# Designing a minibinder against a thioredoxin family protein

The target is a thioredoxin family protein from unclassified Pseudomonadota.

Target sequence: MSFSYSMPTVTLILYTRKDCHLCEDMHYQLQELQRDYRFEIDLRDVDAHPDWTSAYSDKVPLLLAGSDEICRYFLDLEALKEHVLS

Starting binder sequence: LSEKELEELIELIYAKYHKIMYEYYDKFRRKLKAAKSEEERAELKREFYKFMYEKNKLMRAEIRRLKAAN

Structure prediction before any mutation:
Amino acid sequence: MSFSYSMPTVTLILYTRKDCHLCEDMHYQLQELQRDYRFEIDLRDVDAHPDWTSAYSDKVPLLLAGSDEICRYFLDLEALKEHVLS
Amino acid sequence: LSEKELEELIELIYAKYHKIMYEYYDKFRRKLKAAKSEEERAELKREFYKFMYEKNKLMRAEIRRLKAAN
């Protein structure tokens, strides 16, 4: 038995900050959506690297697919679906 | 419209909807703190997610109509 080399699973980057309720809400919501949509979450602390802090600190929670911004602050389900459906 | 004027109008649309979303979020947070059961909290979360879904959809539609007119 072998599984084919299938479609790569999309990894979404979620930039967050500690003690951020919006960040917790978006992360939880994404985890619920993983039941229905196939994607992985690369959870990042915006304060862990100066380059991330410099670029994103005023935009968390920020959800990206590669270089494309899906949404910030509040989850945009239709925008997410555009990046994870094939 | 000029490209700059179009960008400014789009930015106003974003600001309008994000304000609506933040105001709803503040109310949602207060309701979560006052909730007395997990069932009530789960319902509040479902309503919050539905609200944000609908507002994001309206925001994108408004932006698309603006671009189509220009």

All complexes here are computed models, so every binding outcome is predicted rather than measured.

## Round 1

The first mutation is R to K at position 60, in the binder's second helix. The arginine forms a salt bridge with target D76 and rests against E78. The change is predicted to be tolerated, and the starting design remains the reference. Lysine loses the E78 contact but keeps the bridge, suggesting that charge is the useful feature.

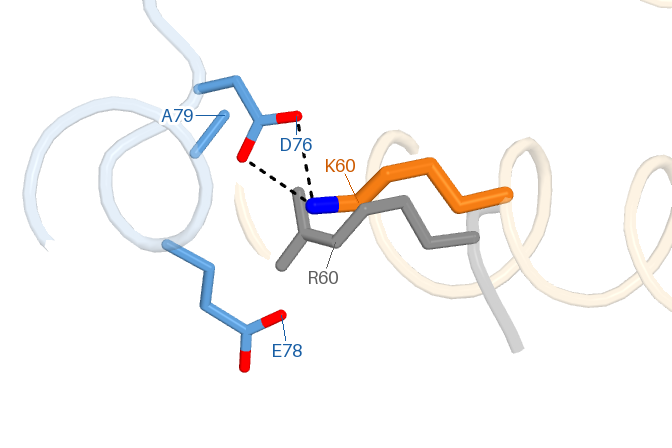
R to K at position 60, with the old side chain gray, the new one orange, and target D76, E78 and A79 blue. Each close-up shows one of several predicted models, with close polar atoms joined by dashes; the text goes by what most predictions agree on, which may be fewer bonds.

## Round 2

This round pairs R to Q at position 29 with F to Y at position 48. Binder R29, in the first helix, hydrogen-bonds to target H21, while F48, in the second, lies against target F74. Predicted affinity is essentially unchanged, and neither mutation is kept. The glutamine only grazes target D25 and the tyrosine only grazes F74, so the H21 bond appears dispensable.

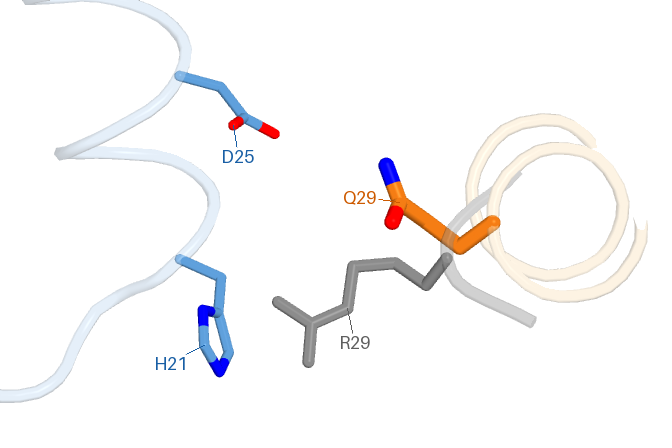
R to Q at position 29, beside target H21 and D25.

## Round 3

Next come N to A at position 56 and R to Q at position 60. Binder N56 hydrogen-bonds to the backbone of target L75 and touches D76, the arginine's salt-bridge partner. The pair ranks far worse and is dropped. The model cannot place this binder reliably, so there are no new contacts to interpret. Removing neighboring polar anchors is a plausible cause, though their contributions cannot be separated.

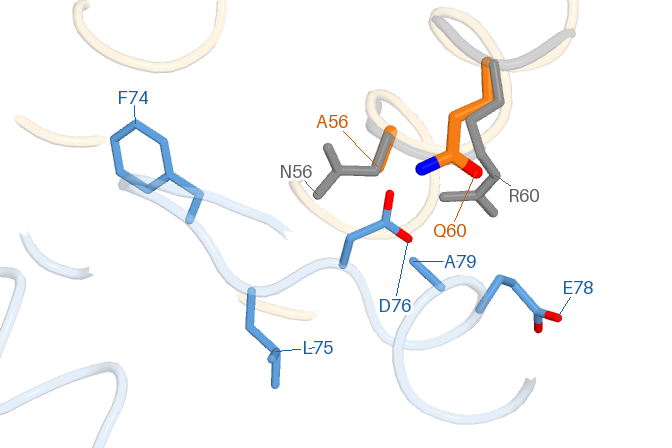
N to A at position 56 and R to Q at position 60, overlaid on the earlier pose with target F74, L75, D76, E78 and A79.

## Round 4

Y to F at position 22 removes a hydroxyl from a first-helix ring nestled against target L22, Y73 and F74. Predicted affinity rises, and this becomes the reference. Phenylalanine keeps the same neighbors, and binder N56 gains a hydrogen bond to the target's F74 backbone. This largely nonpolar patch probably favors a ring with no hydroxyl to strip of water.

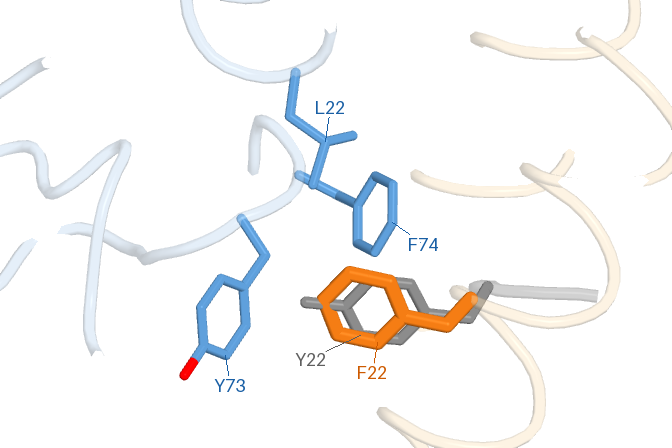
Y to F at position 22, among target L22, Y73 and F74.

## Round 5

Next door, M to I at position 21 replaces a methionine that leans on target F74. The variant ranks worse, so methionine stays. Isoleucine still reaches F74, but binder H18 loses contact with target R72, and N56 loses its bond to the F74 backbone. A stiffer, branched side chain may seat the helices less comfortably.

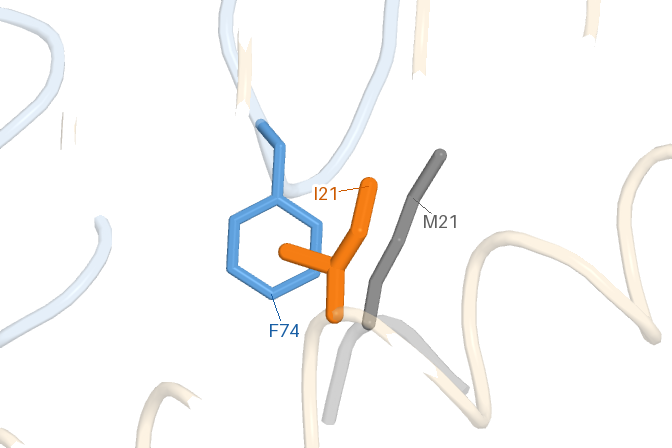
M to I at position 21, next to target F74.

## Round 6

M to E at position 21 exchanges that same partner of target F74 for an acid. The result is a large predicted loss, and the reference holds. Glutamate touches F74, but binder N56 loses its backbone hydrogen bonds and binder Y53 leaves target L77. Placing a charge against a hydrophobic ring is likely costly.

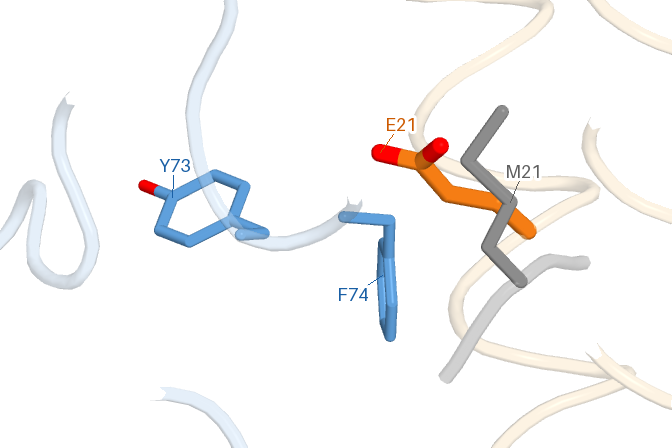
M to E at position 21, with target Y73 and F74.

## Round 7

K to R at position 57 alters a second-helix lysine that just brushes target E78. The mutation is predicted to be advantageous and joins F22 in the reference. Arginine settles against E78, though no salt bridge appears. Its broad, positively charged tip may complement this acidic surface better.

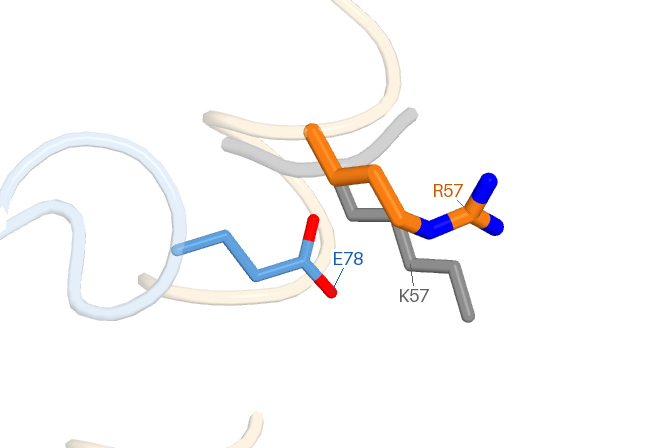
K to R at position 57, beside target E78.

## Round 8

F to V at position 22 is combined with F to W at position 48. Both phenylalanines contact target F74, and F22 also meets target L22 and Y73. Predicted affinity falls sharply, and both mutations are discarded. Each new side chain touches only F74. Binder E11 and Y14 pick up target R72, but other contacts go, including the bond from N56 to the F74 backbone. Valine probably underfills its site, although tryptophan may share the blame.

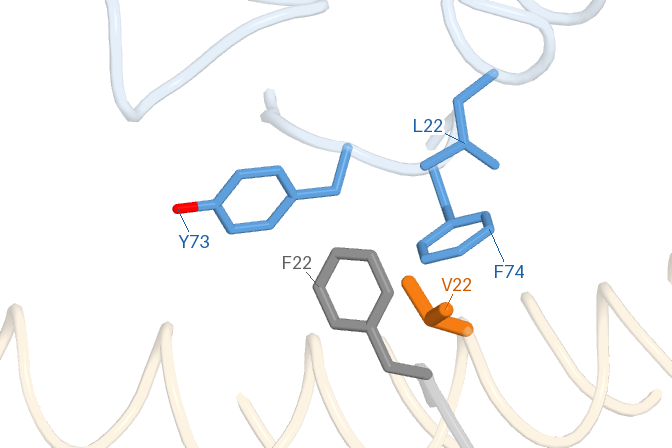
F to V at position 22, with target L22, Y73 and F74.

## Round 9

R to I at position 60 replaces an arginine that now bridges to both target D76 and E78. This is predicted to be strongly damaging, so arginine remains. Isoleucine scarcely reaches D76, and a regained hydrogen bond from binder R29 to target H21 does not compensate. Given the tolerated lysine, the missing positive charge is the likely problem.

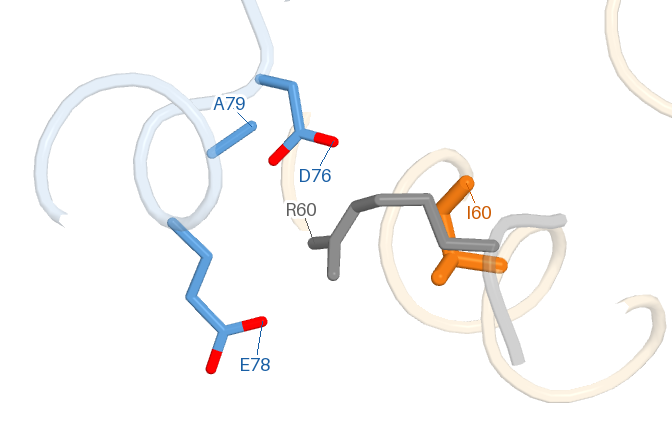
R to I at position 60, near target D76, E78 and A79.

## Round 10

Here F to W at position 22 accompanies R to Y at position 57. The phenylalanine sits among target L22, Y73 and F74, and the arginine lies along target E78. The variant ranks far below the reference and is set aside. Tryptophan retains the ring's partners, but tyrosine finds no stable contact, and binder R60 loses its bridge to E78. Crowding at 22, poorer charge pairing at 57, or both could be responsible.

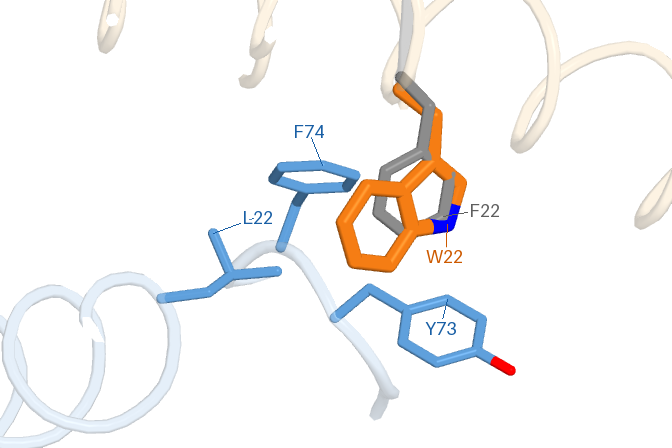
F to W at position 22, among target L22, Y73 and F74.

## Round 11

N to R at position 56 changes the asparagine that hydrogen-bonds to the backbone of target F74 and L75 and touches D76. Predicted affinity is much lower, and asparagine is retained. Arginine keeps the F74 bond and adds a salt bridge to D76, but the L75 bond disappears, as does binder Y53's contact with target L77. A compact amide fitted to the backbone seems more valuable here than extra charge.

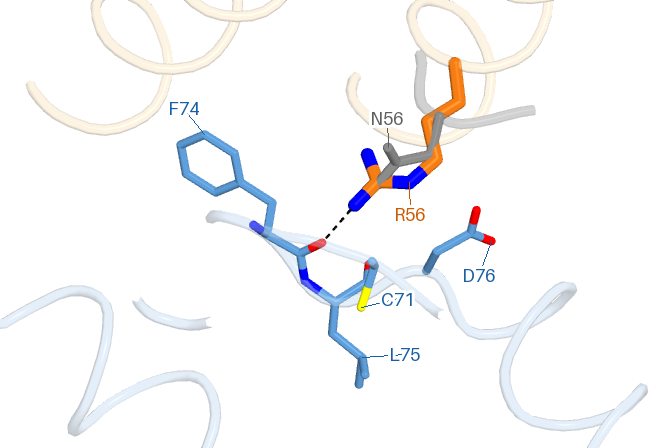
N to R at position 56, with target C71, F74, L75 and D76.

## Round 12

The mutations are Y to K at position 14 and M to I at position 52. Binder Y14, in the first helix, has no consistent target contact, while M52, in the second, presses on target F74. Together they give a large predicted gain and become the reference.

K14 forms a salt bridge with target E69, and binder E11 forms one with target R72, although each also sits near a like charge. I52 stays against F74. Some contacts lapse, including binder N56's bond to F74 and R60's bridge to E78. The benefit could come from the new charge pairing, a snugger fit of isoleucine, or both.

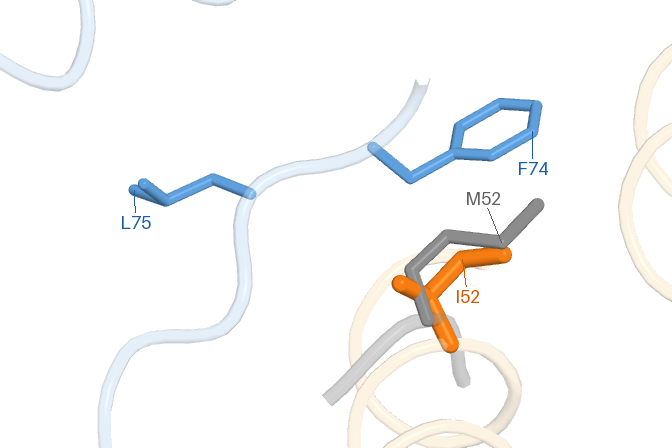
M to I at position 52, beside target F74 and L75.

## Round 13

E to Y at position 11 is tried with Y to N at position 49. Binder E11 pairs with target R72 near E69, while Y49 only skims target Q29. Predicted affinity falls, and the reference stands. Asparagine remains marginal, the new tyrosine has no steady partner, and binder K14 loses its bridge to E69. Disruption of the charged cluster is a reasonable explanation, but an effect from position 49 cannot be excluded.

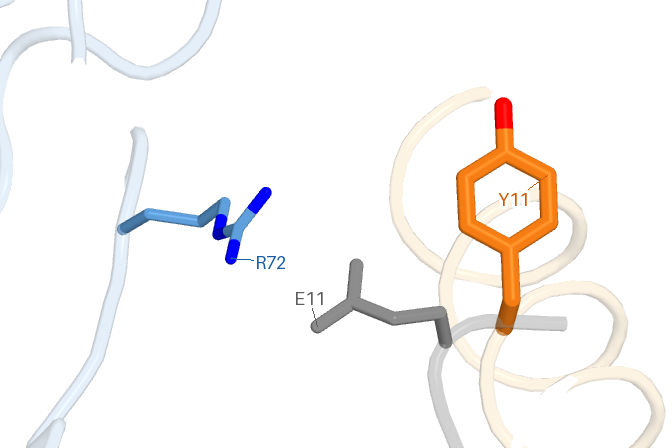
E to Y at position 11, with target R72.

## Round 14

I to Y at position 52 substitutes an aromatic ring for the isoleucine lying against target F74. The design ranks far worse and is not kept. Tyrosine contacts F74 and L75 and hydrogen-bonds to the target backbone from F74 to D76, and further polar contacts form elsewhere. However, binder E11 and K14 lose their salt bridges. The larger ring may shift the binder into a less favorable seating, despite the added hydrogen bonds.

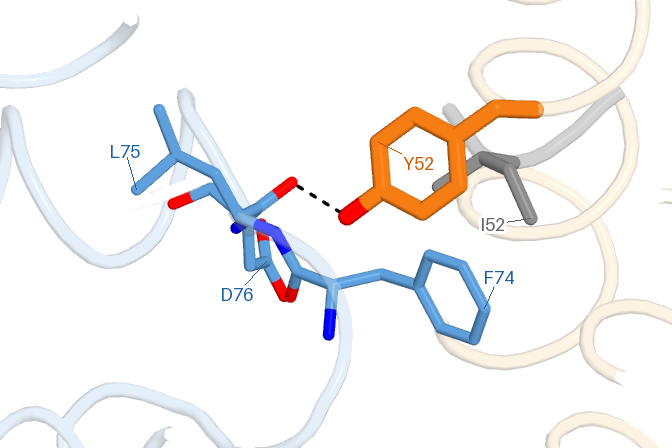
I to Y at position 52, alongside target F74, L75 and D76.

## Round 15

K to M at position 14 replaces the lysine that bridges to target E69 and lies close to R72. The mutation is predicted to be tolerated, with no clear gain, so lysine stays. Methionine gives up the bridge and rests against R72, perhaps balancing lost attraction with relief from repulsion. The lysine's charge thus looks optional, which hints that I52 matters in round 12 without proving it.

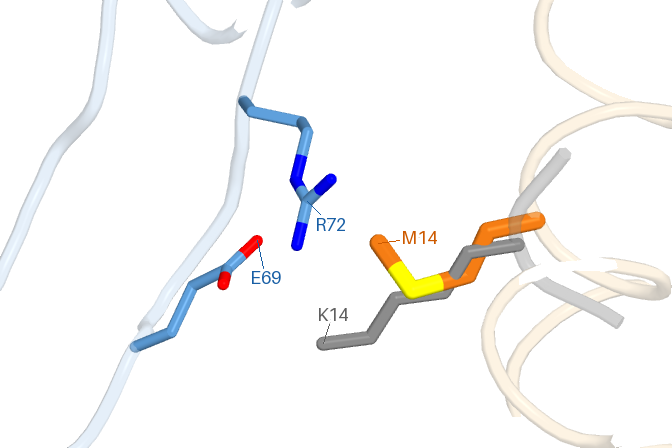
K to M at position 14, near target E69 and R72.

## Round 16

H to S at position 18 shortens a first-helix residue that touches target R72 and Y73. The variant ranks about level with the reference, which is retained. Serine contacts only Y73, so the histidine ring and its reach to R72 apparently contribute little.

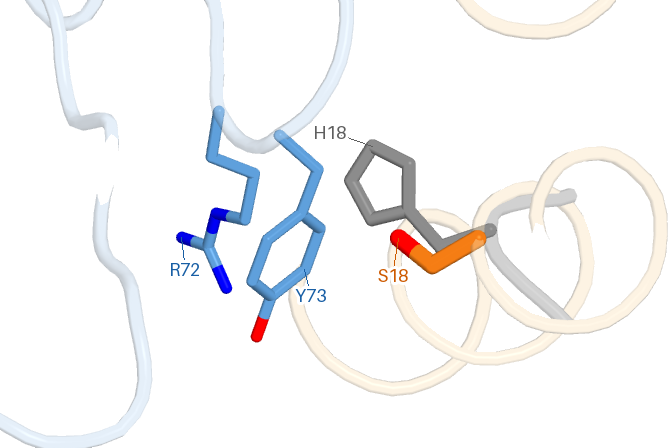
H to S at position 18, beside target R72 and Y73.

## Round 17

R to H at position 60 changes the arginine that lies against target D76 and forms a salt bridge with it. Predicted affinity is lower, and arginine is kept. Histidine offers a hydrogen bond to D76 in place of the bridge. Shorter and mostly neutral, it probably preserves only part of what arginine or lysine provides.

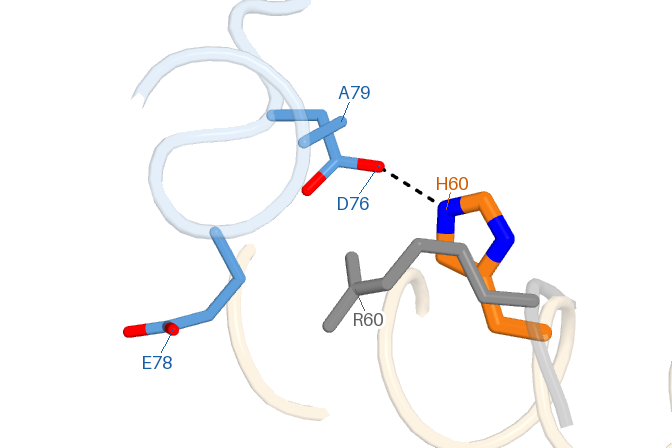
R to H at position 60, with target D76, E78 and A79.

## The final design

The best design is the reference from round 12, which ranks far better than the start. It carries Y to K at position 14, Y to F at position 22, M to I at position 52 and K to R at position 57.

Final binder sequence: LSEKELEELIELIKAKYHKIMFEYYDKFRRKLKAAKSEEERAELKREFYKFIYEKNRLMRAEIRRLKAAN

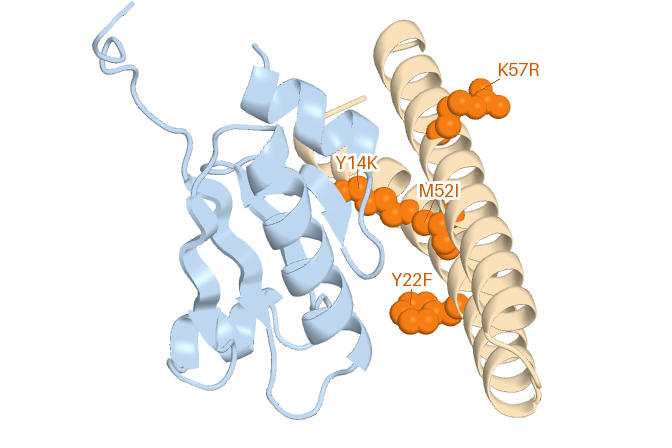
The final complex, with the target pale blue, the binder pale orange, and side chains that differ from the start as orange spheres.

## What this target wants from a binder

The predictions favor a hydrophobic cradle around target F74, built from binder M21, F22, Y25, F48 and I52. Phenylalanine is preferred to tyrosine at 22, while valine and tryptophan appear there only in paired mutations that rank far worse. Position 21 favors flexible methionine over isoleucine and especially glutamate. Position 52 suits an aliphatic side chain much better than tyrosine.

Beside this core, the models favor a compact asparagine at 56 to bond with the target's L75 backbone, and a long, positive side chain at 60 to pair with target D76. Arginine is preferred to lysine at 57, near target E78. Binder E11 may be worth keeping opposite target R72, whereas positions 14, 18 and 29 allow some variation.

The changes to avoid, by these predictions, are an acid at 21, large shifts in size within the cradle, arginine at 56, and loss of the positive charge at 60.